# Fitting a nanobody to the toxin RelE

A protein surface that mixes greasy and charged side chains poses a chemical problem: a binder must cover the nonpolar patches without stranding charges away from water. The target here, the addiction module toxin RelE from Hyphomicrobiales, offers such a mixture across its helices and strands. The binder is a 113-residue nanobody.

Target sequence: MPRLVLSRQAARFLEALPTKQARQIAEKIAALAENPDAPASEPLRGYAPMRRLKAGEFRIVFVVEQDVLEIRLIGKRNDDEIYKALARALRK

Starting nanobody: EVQLVESGGGVVQPGGSLRLSCVASRIITDGSVSAWYRQTPGNQRDWLATIVGEILMNYADSVKGRFTVSRDNAKNTVYLQMNSLRPEDTALYYCRDEINGYWGQGTLVTVSS

Modelled complex:
Amino acid sequence: MPRLVLSRQAARFLEALPTKQARQIAEKIAALAENPDAPASEPLRGYAPMRRLKAGEFRIVFVVEQDVLEIRLIGKRNDDEIYKALARALRK
Amino acid sequence: EVQLVESGGGVVQPGGSLRLSCVASRIITDGSVSAWYRQTPGNQRDWLATIVGEILMNYADSVKGRFTVSRDNAKNTVYLQMNSLRPEDTALYYCRDEINGYWGQGTLVTVSS
């Protein structure tokens, strides 16, 4: 079982959601932690090794390395908003 | 800044139980991420459990089914309930604020016959 790590953005996103929606996302994260390689996810184009997973109307951007599952971003299904959020998070 | 203070450690026989507490100086919210680690002499700290808000708990395989992480946001406290303790669980136990990277001072757990 990999160690679960959330970015500040991911943690704050979950905090802001109604409990039911937050639990929907939490269930997807739990399943991902049980089987990081098994869930239907896809590479996040231009941001390897990051991957993207669907959770209803939400998208989860994550990385799995050496027994760590890092949830990098959580956002709504609009791909442009996810990429904009990722660019802001990576800007130095 | 967050100060974390662990408590509840002590000496217990194999098969026994202990509950550790981690009190934070800052209000813990549903979005907060806390974790428990332990360390034996000469080794790195080993991750044990993570809790995200009150909705998501994740455990290392070595403690899954025996340890339970929980939190009480009203008390700014994260708990680690340890059951079916074994001599190999003897260690210094730390809580950590995973978002901000702060560690507590640790609380010692000794499991011996």
């Amino acid at each position: 079982m990999p160690r679960l790590v959330l970015s500040r953005q991911a943690a704050r996103f979950l905090e802001a959601l109604p409990t039911k929606q937050a639990r929907q996302i939490a269930e997807k994260i739990a399943a991902l932690a049980e089987n990081p390689d098994a869930p239907a996810s896809e590479p996040l184009r231009g941001y390897a090794p990051m991957r993207r997973l669907k959770a209803g109307e939400f998208r989860i951007v994550f990385v799995v390395e050496q027994d760590v599952l890092e949830i990098r971003l959580i956002g709504k299904r609009n791909d442009d908003e996810i990429y904009k959020a990722l660019a802001r998070a990576l800007r130095k | 800044e967050v100060q974390l203070v662990e408590s509840g450690g002590g000496v217990v026989q194999p098969g026994g139980s202990l509950r550790l507490s981690c009190v934070a100086s800052r209000i813990i919210t549903d979005g907060s991420v806390s974790a428990w680690y332990r360390q034996t002499p000469g080794n790195q700290r080993d991750w044990l459990a993570t809790i995200v808000g009150e909705i998501l708990m994740n455990y290392a395989d070595s403690v899954k089914g025996r340890f339970t992480v929980s939190r009480d946001n009203a008390k700014n406290t994260v708990y680690l309930q340890m059951n079916s303790l074994r001599p190999e669980d003897t260690a210094l136990y730390y809580c950590r604020d995973e978002i901000n990277g702060y560690w507590g001072q640790g609380t010692l757990v000794t499991v011996s016959s």

All structures and effects on binding described here are computed predictions, not measurements. Numbering runs sequentially along each chain rather than by an antibody scheme.

At the start, the binder's CDR2 loop lays Val52, Ile55 and Leu56 against nonpolar target residues, while its Asn58 hydrogen-bonds to the target's backbone. CDR3 meets the target's Arg8, and the framework meets its N-terminus and Glu34. Every mutation is in the binder and is made on the running best.

## Trial 1: Thr29His, Gly31Ile, Ile55Leu

Problem: Do Thr29His, Gly31Ile and Ile55Leu leave predicted binding better or worse than the starting design's?

Solution: Better. In CDR1, Gly31 only grazes the target, whereas Ile31 rests against its Leu14 and Glu15. His29, like threonine, just brushes Glu15. In CDR2, Leu55 keeps the target's Ala22 and trades Ala26 for Arg23. Added nonpolar contact may outweigh a new approach of the binder's Asp30 to the like-charged Glu15, though no mutation is isolated. All three carry forward.

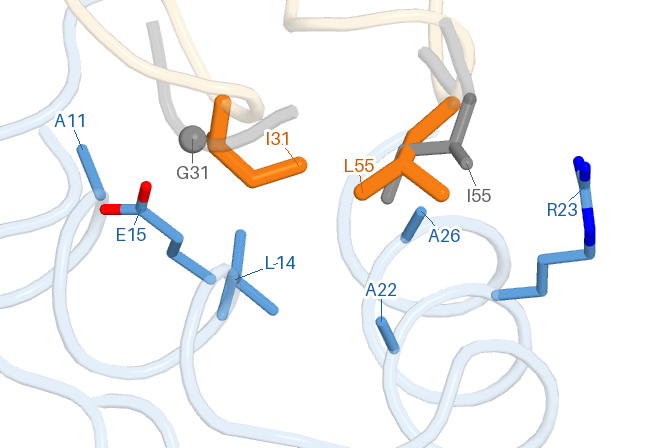
Ile55Leu and Gly31Ile near the target's Leu14, Glu15, Ala22 and Arg23, with old side chains gray, new ones orange and target residues blue. Each close-up shows one of several predicted models, with close polar atoms joined by dashes; the text goes by what most predictions agree on, which may be fewer bonds.

## Trial 2: Asn58Asp, Asn100Asp

Problem: Are Asn58Asp and Asn100Asp predicted to improve binding, or are they a liability?

Solution: A large liability, with no reliable placement of the binder. Asn58 hydrogen-bonds to the backbone of the target's Pro2 and Leu4, and Asn100 to its Arg8. Aspartate lacks asparagine's hydrogen-bond donor and may be costly beside that backbone, but either mutation could be responsible. Both are dropped.

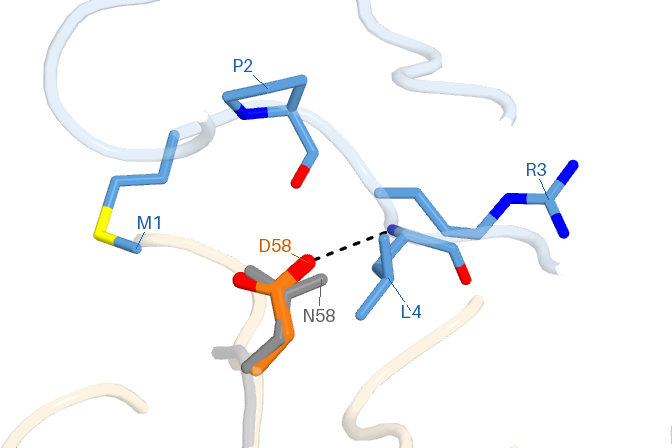
Asn58Asp beside the target's Met1, Pro2, Arg3 and Leu4.

## Trial 3: Asp30Asn, Leu55Phe

Problem: How would Asp30Asn and Leu55Phe change engagement with the target?

Solution: They weaken predicted engagement greatly, leaving the complex uncertain. Asn30 would remove a negative charge near the target's Glu15, but any relief is not enough. Phenylalanine may be too bulky where Leu55 meets the target's Ala22 and Arg23. Neither is kept.

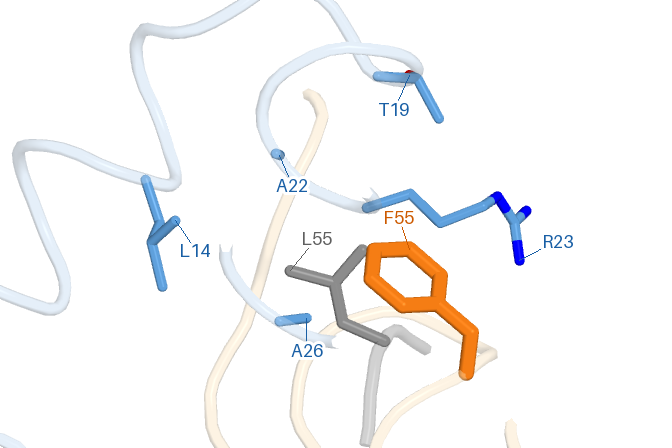
Leu55Phe near the target's Ala22, Arg23 and Ala26.

## Trial 4: Tyr59Ile, Glu98Gln

Problem: True or false: relative to the running best, Tyr59Ile and Glu98Gln would favor binding.

Solution: True, as modelled. In CDR3, Glu98 forms a salt bridge with the target's Arg3. Gln98 instead lies against Val5 and hydrogen-bonds to the backbone of Leu6. The binder's Tyr37 loses a hydrogen bond to Arg3, but its Thr50 gains one to the Leu4 backbone, and the backbone of Ile99 gains one to Arg8.

Position 59 only skims the target's Met1 either way, so a closer fit along the strand is the likelier explanation. Both mutations join the running best.

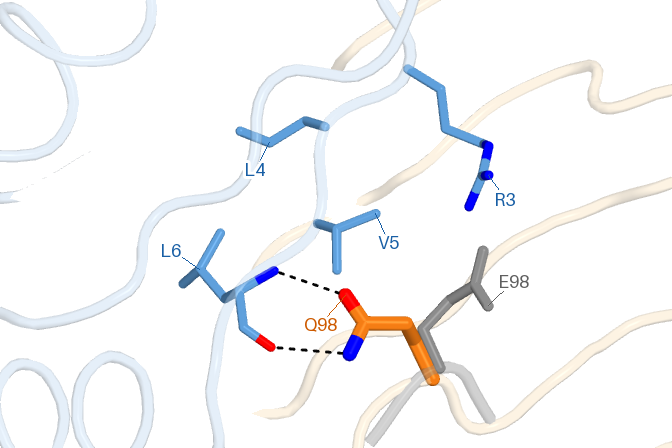
Glu98Gln along the target's Arg3, Leu4, Val5 and Leu6.

## Trial 5: Ile31Gly, Gln98Glu

Problem: Do Ile31Gly and Gln98Glu leave predicted binding better or worse than the running best?

Solution: Far worse, and no dependable arrangement emerges. These reversions remove the side chain touching the target's Leu14 and Glu15 and the amide bonded to its Leu6 backbone. This trial cannot separate their effects, and both are discarded.

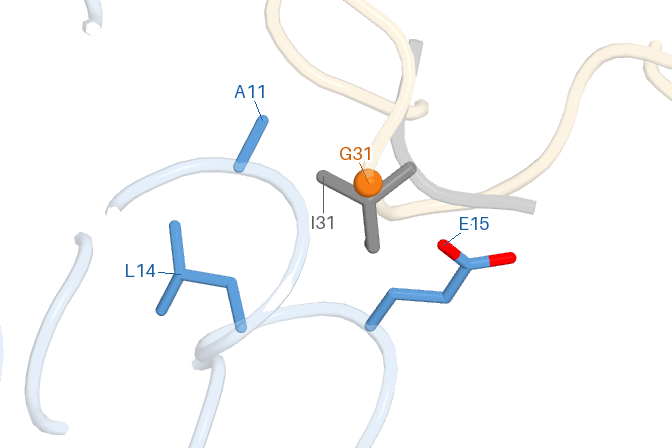
Ile31Gly near the target's Ala11, Leu14 and Glu15, with the variant laid onto the earlier design's pose.

## Trial 6: His29Ser, Val52Ile, Gln98Glu

Problem: Do His29Ser, Val52Ile and Gln98Glu improve binding or hinder it?

Solution: They are predicted to hinder it severely, with the binder's position unresolved. In the running best, His29 leans on the target's Glu15 and Val52 on its Leu6. Isoleucine might crowd Leu6, but the return of Glu98, shared with the previous trial, is also a suspect. None is kept.

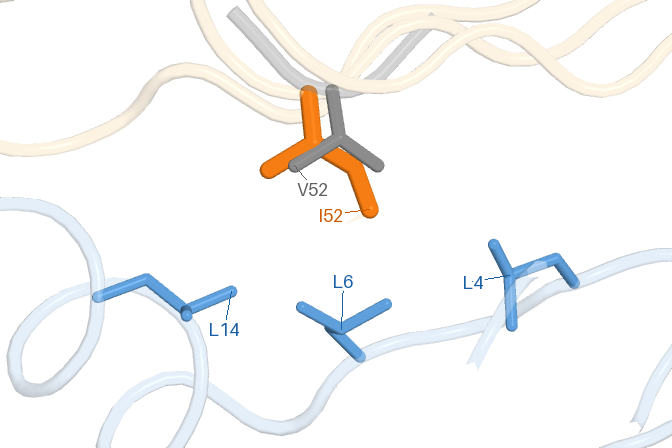
Val52Ile among the target's Leu4, Leu6 and Leu14.

## Trial 7: Ile31Gly, Val33Thr, Gln98Glu

Problem: What do Ile31Gly, Val33Thr and Gln98Glu do to engagement?

Solution: They weaken it sharply in the prediction. Gly31 and Thr33 keep only faint contact with the target's Glu15 and Leu6, respectively. Glu98 regains its salt bridge to Arg3, but the backbone bonds to Leu6 and, from the binder's Thr50, to Leu4 disappear. The charge pair seems a poor exchange for those bonds. The running best stands.

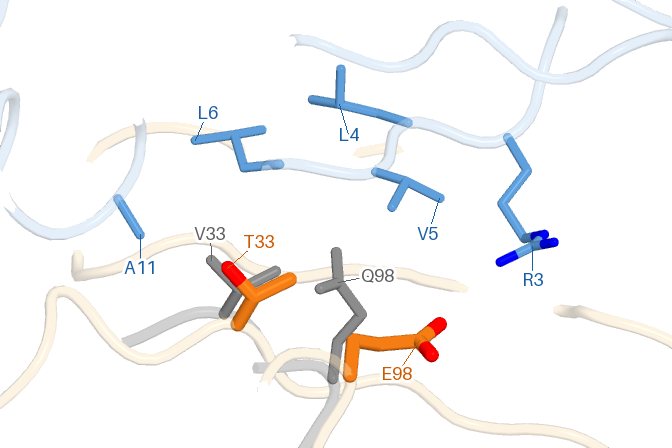
Gln98Glu and Val33Thr near the target's Arg3, Val5, Leu6 and Ala11.

## Trial 8: Val33Ile, Ile59Phe

Problem: True or false: Val33Ile and Ile59Phe would favor binding.

Solution: False; they strongly disfavor predicted binding. Ile33 still meets the target's Leu6 and Phe59 still skims Met1, yet the binder's Thr50 loses its bond to the Leu4 backbone. Extra bulk at 33 may nudge the strand away, although the contacts explain little of so large a drop. The pair is rejected.

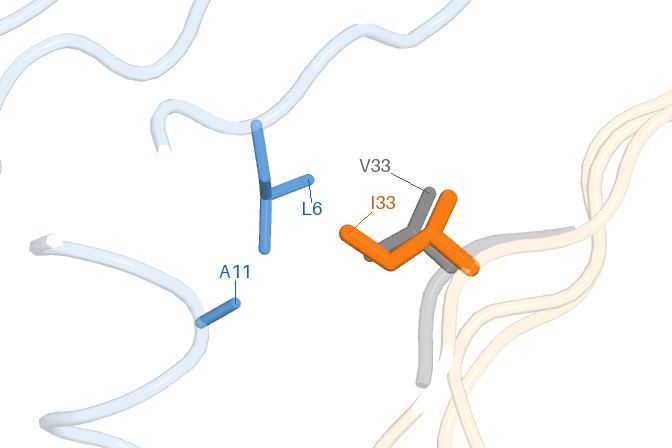
Val33Ile beside the target's Leu6 and Ala11.

## Trial 9: Val52Asp, Leu56Gly, Asn58Ala

Problem: Is binding expected to be better or worse with Val52Asp, Leu56Gly and Asn58Ala?

Solution: Much worse, with no credible complex. Asp52 puts a charge where valine meets the target's Leu6. Gly56 removes the side chain covering its Leu4, Ile29 and Ala30, and Ala58 cannot make asparagine's hydrogen bonds. Any of these could be damaging, and none carries forward.

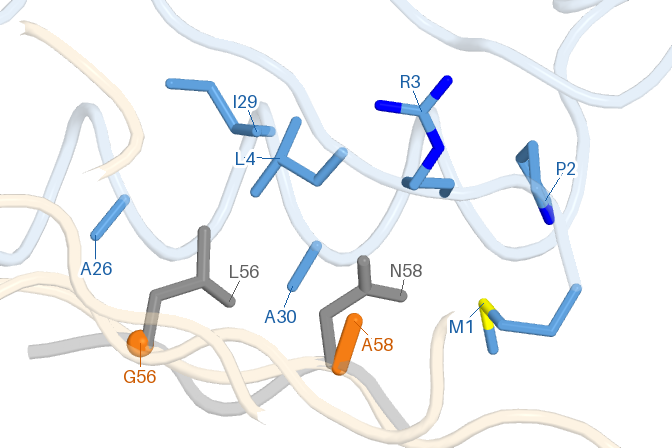
Asn58Ala and Leu56Gly near the target's Pro2, Leu4, Ile29 and Ala30, with the variant laid onto the earlier design's pose.

## Trial 10: Thr50Asp, Leu56Pro, Ile99Leu

Problem: Are Thr50Asp, Leu56Pro and Ile99Leu an improvement or a liability?

Solution: A major predicted liability; the binder finds no settled position. Asp50 replaces the hydroxyl bonded to the target's Leu4 backbone with a charge, and Pro56 may distort CDR2. Leu99 reshapes the side chain against the target's Arg8 and Ala11, a milder change whose effect is hidden here. All are dropped.

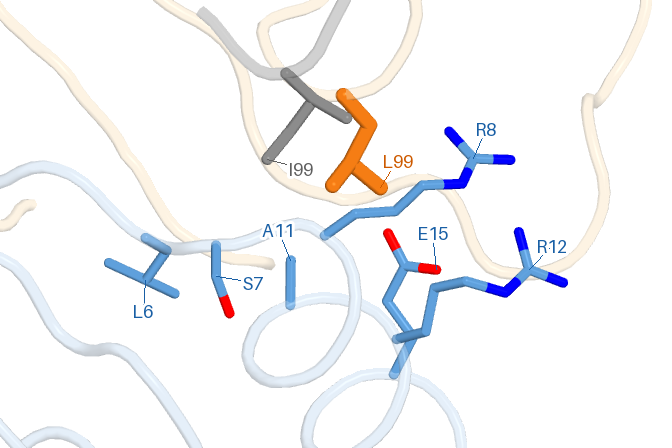
Ile99Leu near the target's Arg8, Ala11 and Arg12.

## Trial 11: Val33Leu, Val52Met, Gln98Leu

Problem: How would Val33Leu, Val52Met and Gln98Leu alter engagement?

Solution: Modelled engagement falls steeply, and the docking becomes unreliable. All three original residues meet the target's Leu6. Longer side chains at 33 and 52 may overfill that space, while leucine at 98 has no amide to bond with the backbone. The running best is unchanged.

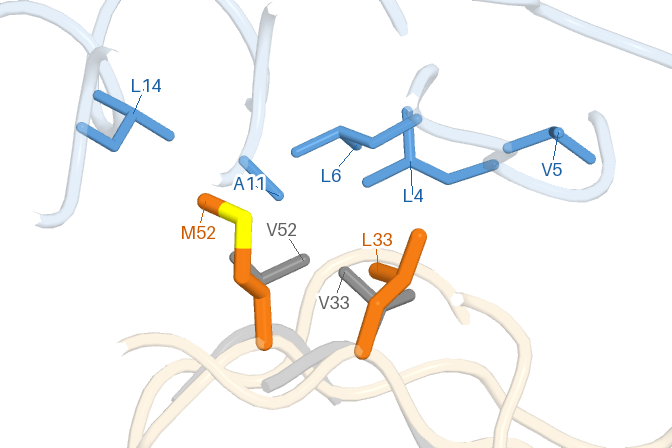
Val52Met and Val33Leu around the target's Leu4, Leu6 and Leu14, with the variant laid onto the earlier design's pose.

## Trial 12: Asn58Met, Ile59Thr, Ile99Asn

Problem: True or false: Asn58Met, Ile59Thr and Ile99Asn would favor binding.

Solution: False; predicted binding suffers badly. Met58 touches the target's Met1, Leu4 and Ala33 but forfeits the backbone bonds, and Thr59 has no lasting contact. Asn99 leaves Arg8 to hydrogen-bond with Ala11 and Arg12. The binder's Trp47 and Val52 lose Pro2 and Leu6, suggesting a shift off the strand that new helix contacts do not repay. None is retained.

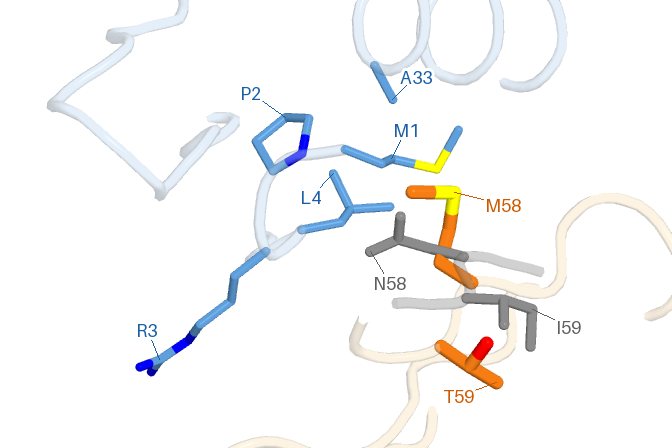
Asn58Met and Ile59Thr near the target's Met1, Pro2, Leu4 and Ala33.

## Trial 13: His29Arg, Leu56His

Problem: Do His29Arg and Leu56His make predicted binding better or worse?

Solution: Far worse, without a trustworthy complex. Arg29 could in principle pair with the target's Glu15, but His56 brings a polar ring to the nonpolar patch of Leu4, Ile29 and Ala30. That mismatch is the more plausible cause. Both are discarded.

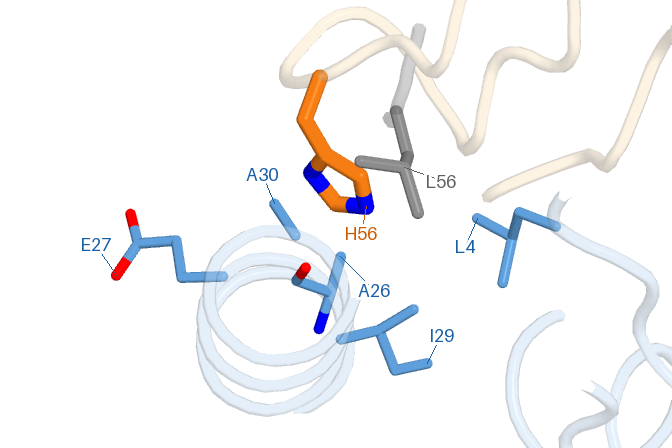
Leu56His facing the target's Leu4, Ala26, Ile29 and Ala30.

## Trial 14: His29Ser, Ile31Gly, Val33Thr

Problem: Do His29Ser, Ile31Gly and Val33Thr improve binding, or are they a liability?

Solution: Neither; predicted binding is about equal, so the running best stays. Ser29 and Gly31 let go of the target, and Thr33 only grazes its Leu6 and Ala11. The binder's Leu56 gains Ala26, while Ile99 loses its backbone bond to Arg8.

These CDR1 contacts therefore seem dispensable. That points toward Gln98Glu, shared by trials 5, 6 and 7, as a main cause of those losses.

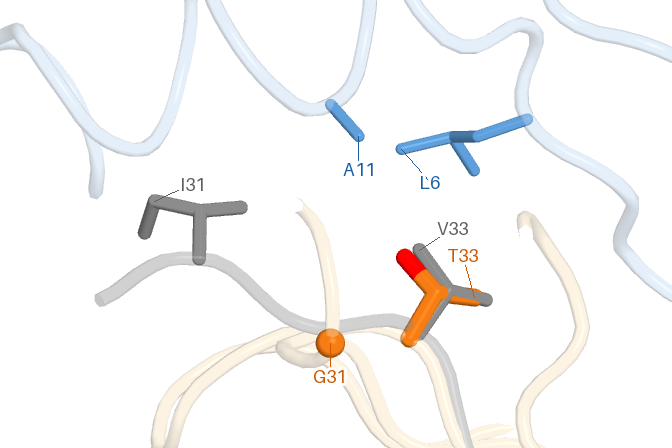
Ile31Gly and Val33Thr with the target's Leu6 and Ala11, the old binder laid onto the new pose.

## Trial 15: His29Tyr, Ile99Arg

Problem: What effect would His29Tyr and Ile99Arg have on engagement?

Solution: They weaken it greatly in the model. Tyr29 keeps histidine's contact with the target's Glu15. Arg99 leaves Arg8 and Ala11 for Glu15 and the like-charged Arg12, and the binder's Trp47 and Val52 again lose Pro2 and Leu6. Trial 12 shows a similar shift, suggesting that a nonpolar residue at 99 helps seat the binder. Neither mutation is kept.

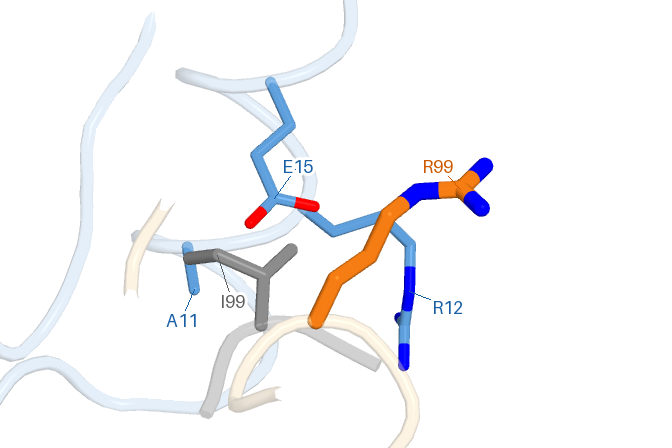
Ile99Arg near the target's Ala11, Arg12 and Glu15, with the old binder laid onto the new pose.

## Trial 16: Ile31Gly, Gly53Leu, Ile59Phe

Problem: True or false: Ile31Gly, Gly53Leu and Ile59Phe would favor binding over the running best.

Solution: True, by prediction. Gly31 gives up the target's Leu14 and Glu15, and Leu53 covers them from CDR2, where glycine made no lasting contact. The binder's Asp30 no longer sits close to Glu15 and its Leu56 gains Ala26, though Ile99 loses its backbone bond to Arg8. Phe59 still only skims Met1.

Covering this patch from CDR2 may allow a better fit, but the credit belongs to the set. All three carry forward.

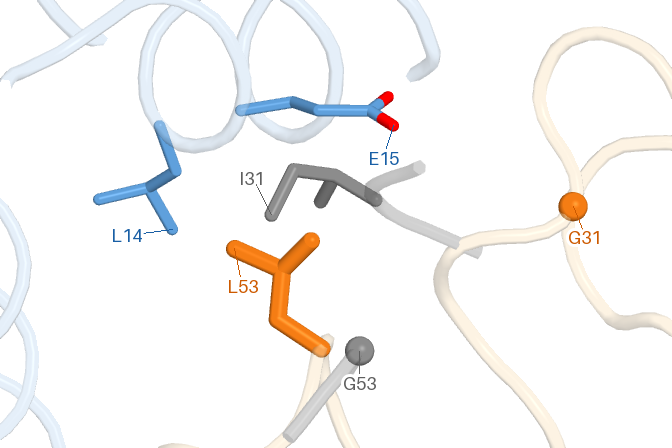
Ile31Gly and Gly53Leu by the target's Leu14 and Glu15, with the old binder laid onto the new pose.

## Trial 17: Leu55Ile, Phe59Leu, Asn100Gly

Problem: Do Leu55Ile, Phe59Leu and Asn100Gly leave predicted binding better or worse than the running best?

Solution: Much worse. Position 55 moves from the target's Ala22 to Glu27, Leu59 drifts from Met1, and Gly100 loses asparagine's hydrogen bond to Arg8. The binder's Ile99 regains its backbone bond to Arg8, but Asp30 stops resting against Arg8 and Arg12, and Leu56 loses Ala26. The grip on both helices appears to loosen, and all three are dropped.

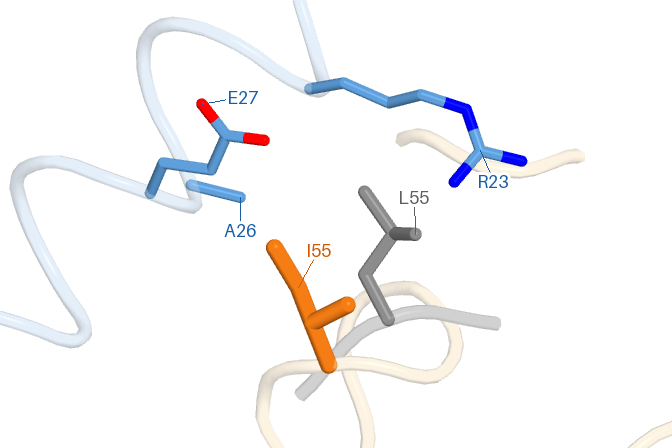
Leu55Ile near the target's Arg23, Ala26 and Glu27, with the old binder laid onto the new pose.

## Trial 18: Ser32Thr, Thr50Arg

Problem: Do Ser32Thr and Thr50Arg help or harm binding?

Solution: They are expected to harm it greatly, and no convincing complex forms. Ser32 makes only slight contact with the target's Ala11 and Glu15. Arg50 seems the likelier problem, replacing a small hydroxyl bonded to the Leu4 backbone with a long cation near the target's Arg3. Neither is kept.

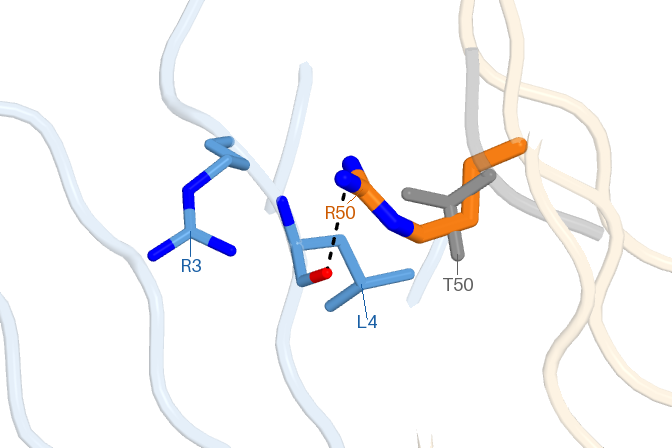
Thr50Arg beside the target's Arg3 and Leu4.

## The final design

The overall best comes from trial 16 and differs from the start by Thr29His, Gly53Leu, Ile55Leu, Tyr59Phe and Glu98Gln. Its predicted binding is far better than the start's, and its interface is modelled with confidence.

Final nanobody: EVQLVESGGGVVQPGGSLRLSCVASRIIHDGSVSAWYRQTPGNQRDWLATIVLELLMNFADSVKGRFTVSRDNAKNTVYLQMNSLRPEDTALYYCRDQINGYWGQGTLVTVSS

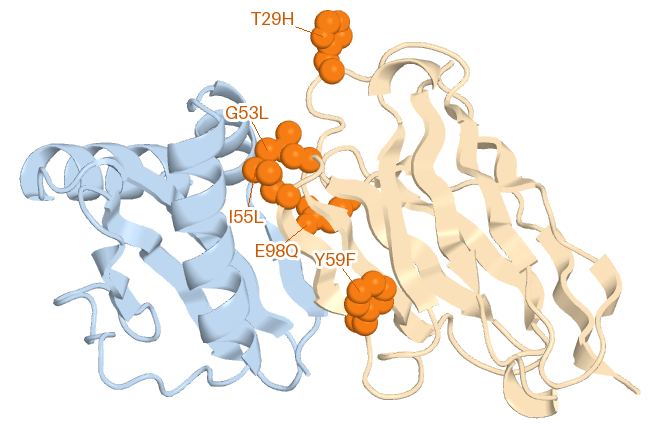
The whole final complex, with the target pale blue, the binder pale orange and side chains that differ from the start as orange spheres.

## What this target wants from a binder

The predictions favor neutral polar side chains along the backbone of the target's Pro2, Leu4 and Leu6, supplied by the binder's Thr50, Asn58 and Gln98. They also favor well-sized aliphatic residues in the binder: valines at 33 and 52 against Leu6, Leu53 against Leu14, Leu55 against Ala22, Leu56 between Leu4 and Ile29, and Ile99 against Arg8 and Ala11.

Around this core, the binder's Asp30 pairs with the target's Arg8 and Arg12, and Asn100 hydrogen-bonds to Arg8. In the framework, Lys64 pairs with the target's Glu34, while Trp47 and Asp61 hold its N-terminus. Binder positions 29, 31 and 59 appear more forgiving.

Because mutations come in groups, the warnings are inferences. The predictions disfavor charges at binder positions 50, 52, 58 and 98, extra bulk at 33, 52 or 55, loss of leucine at 56, and polar or positive side chains at 99.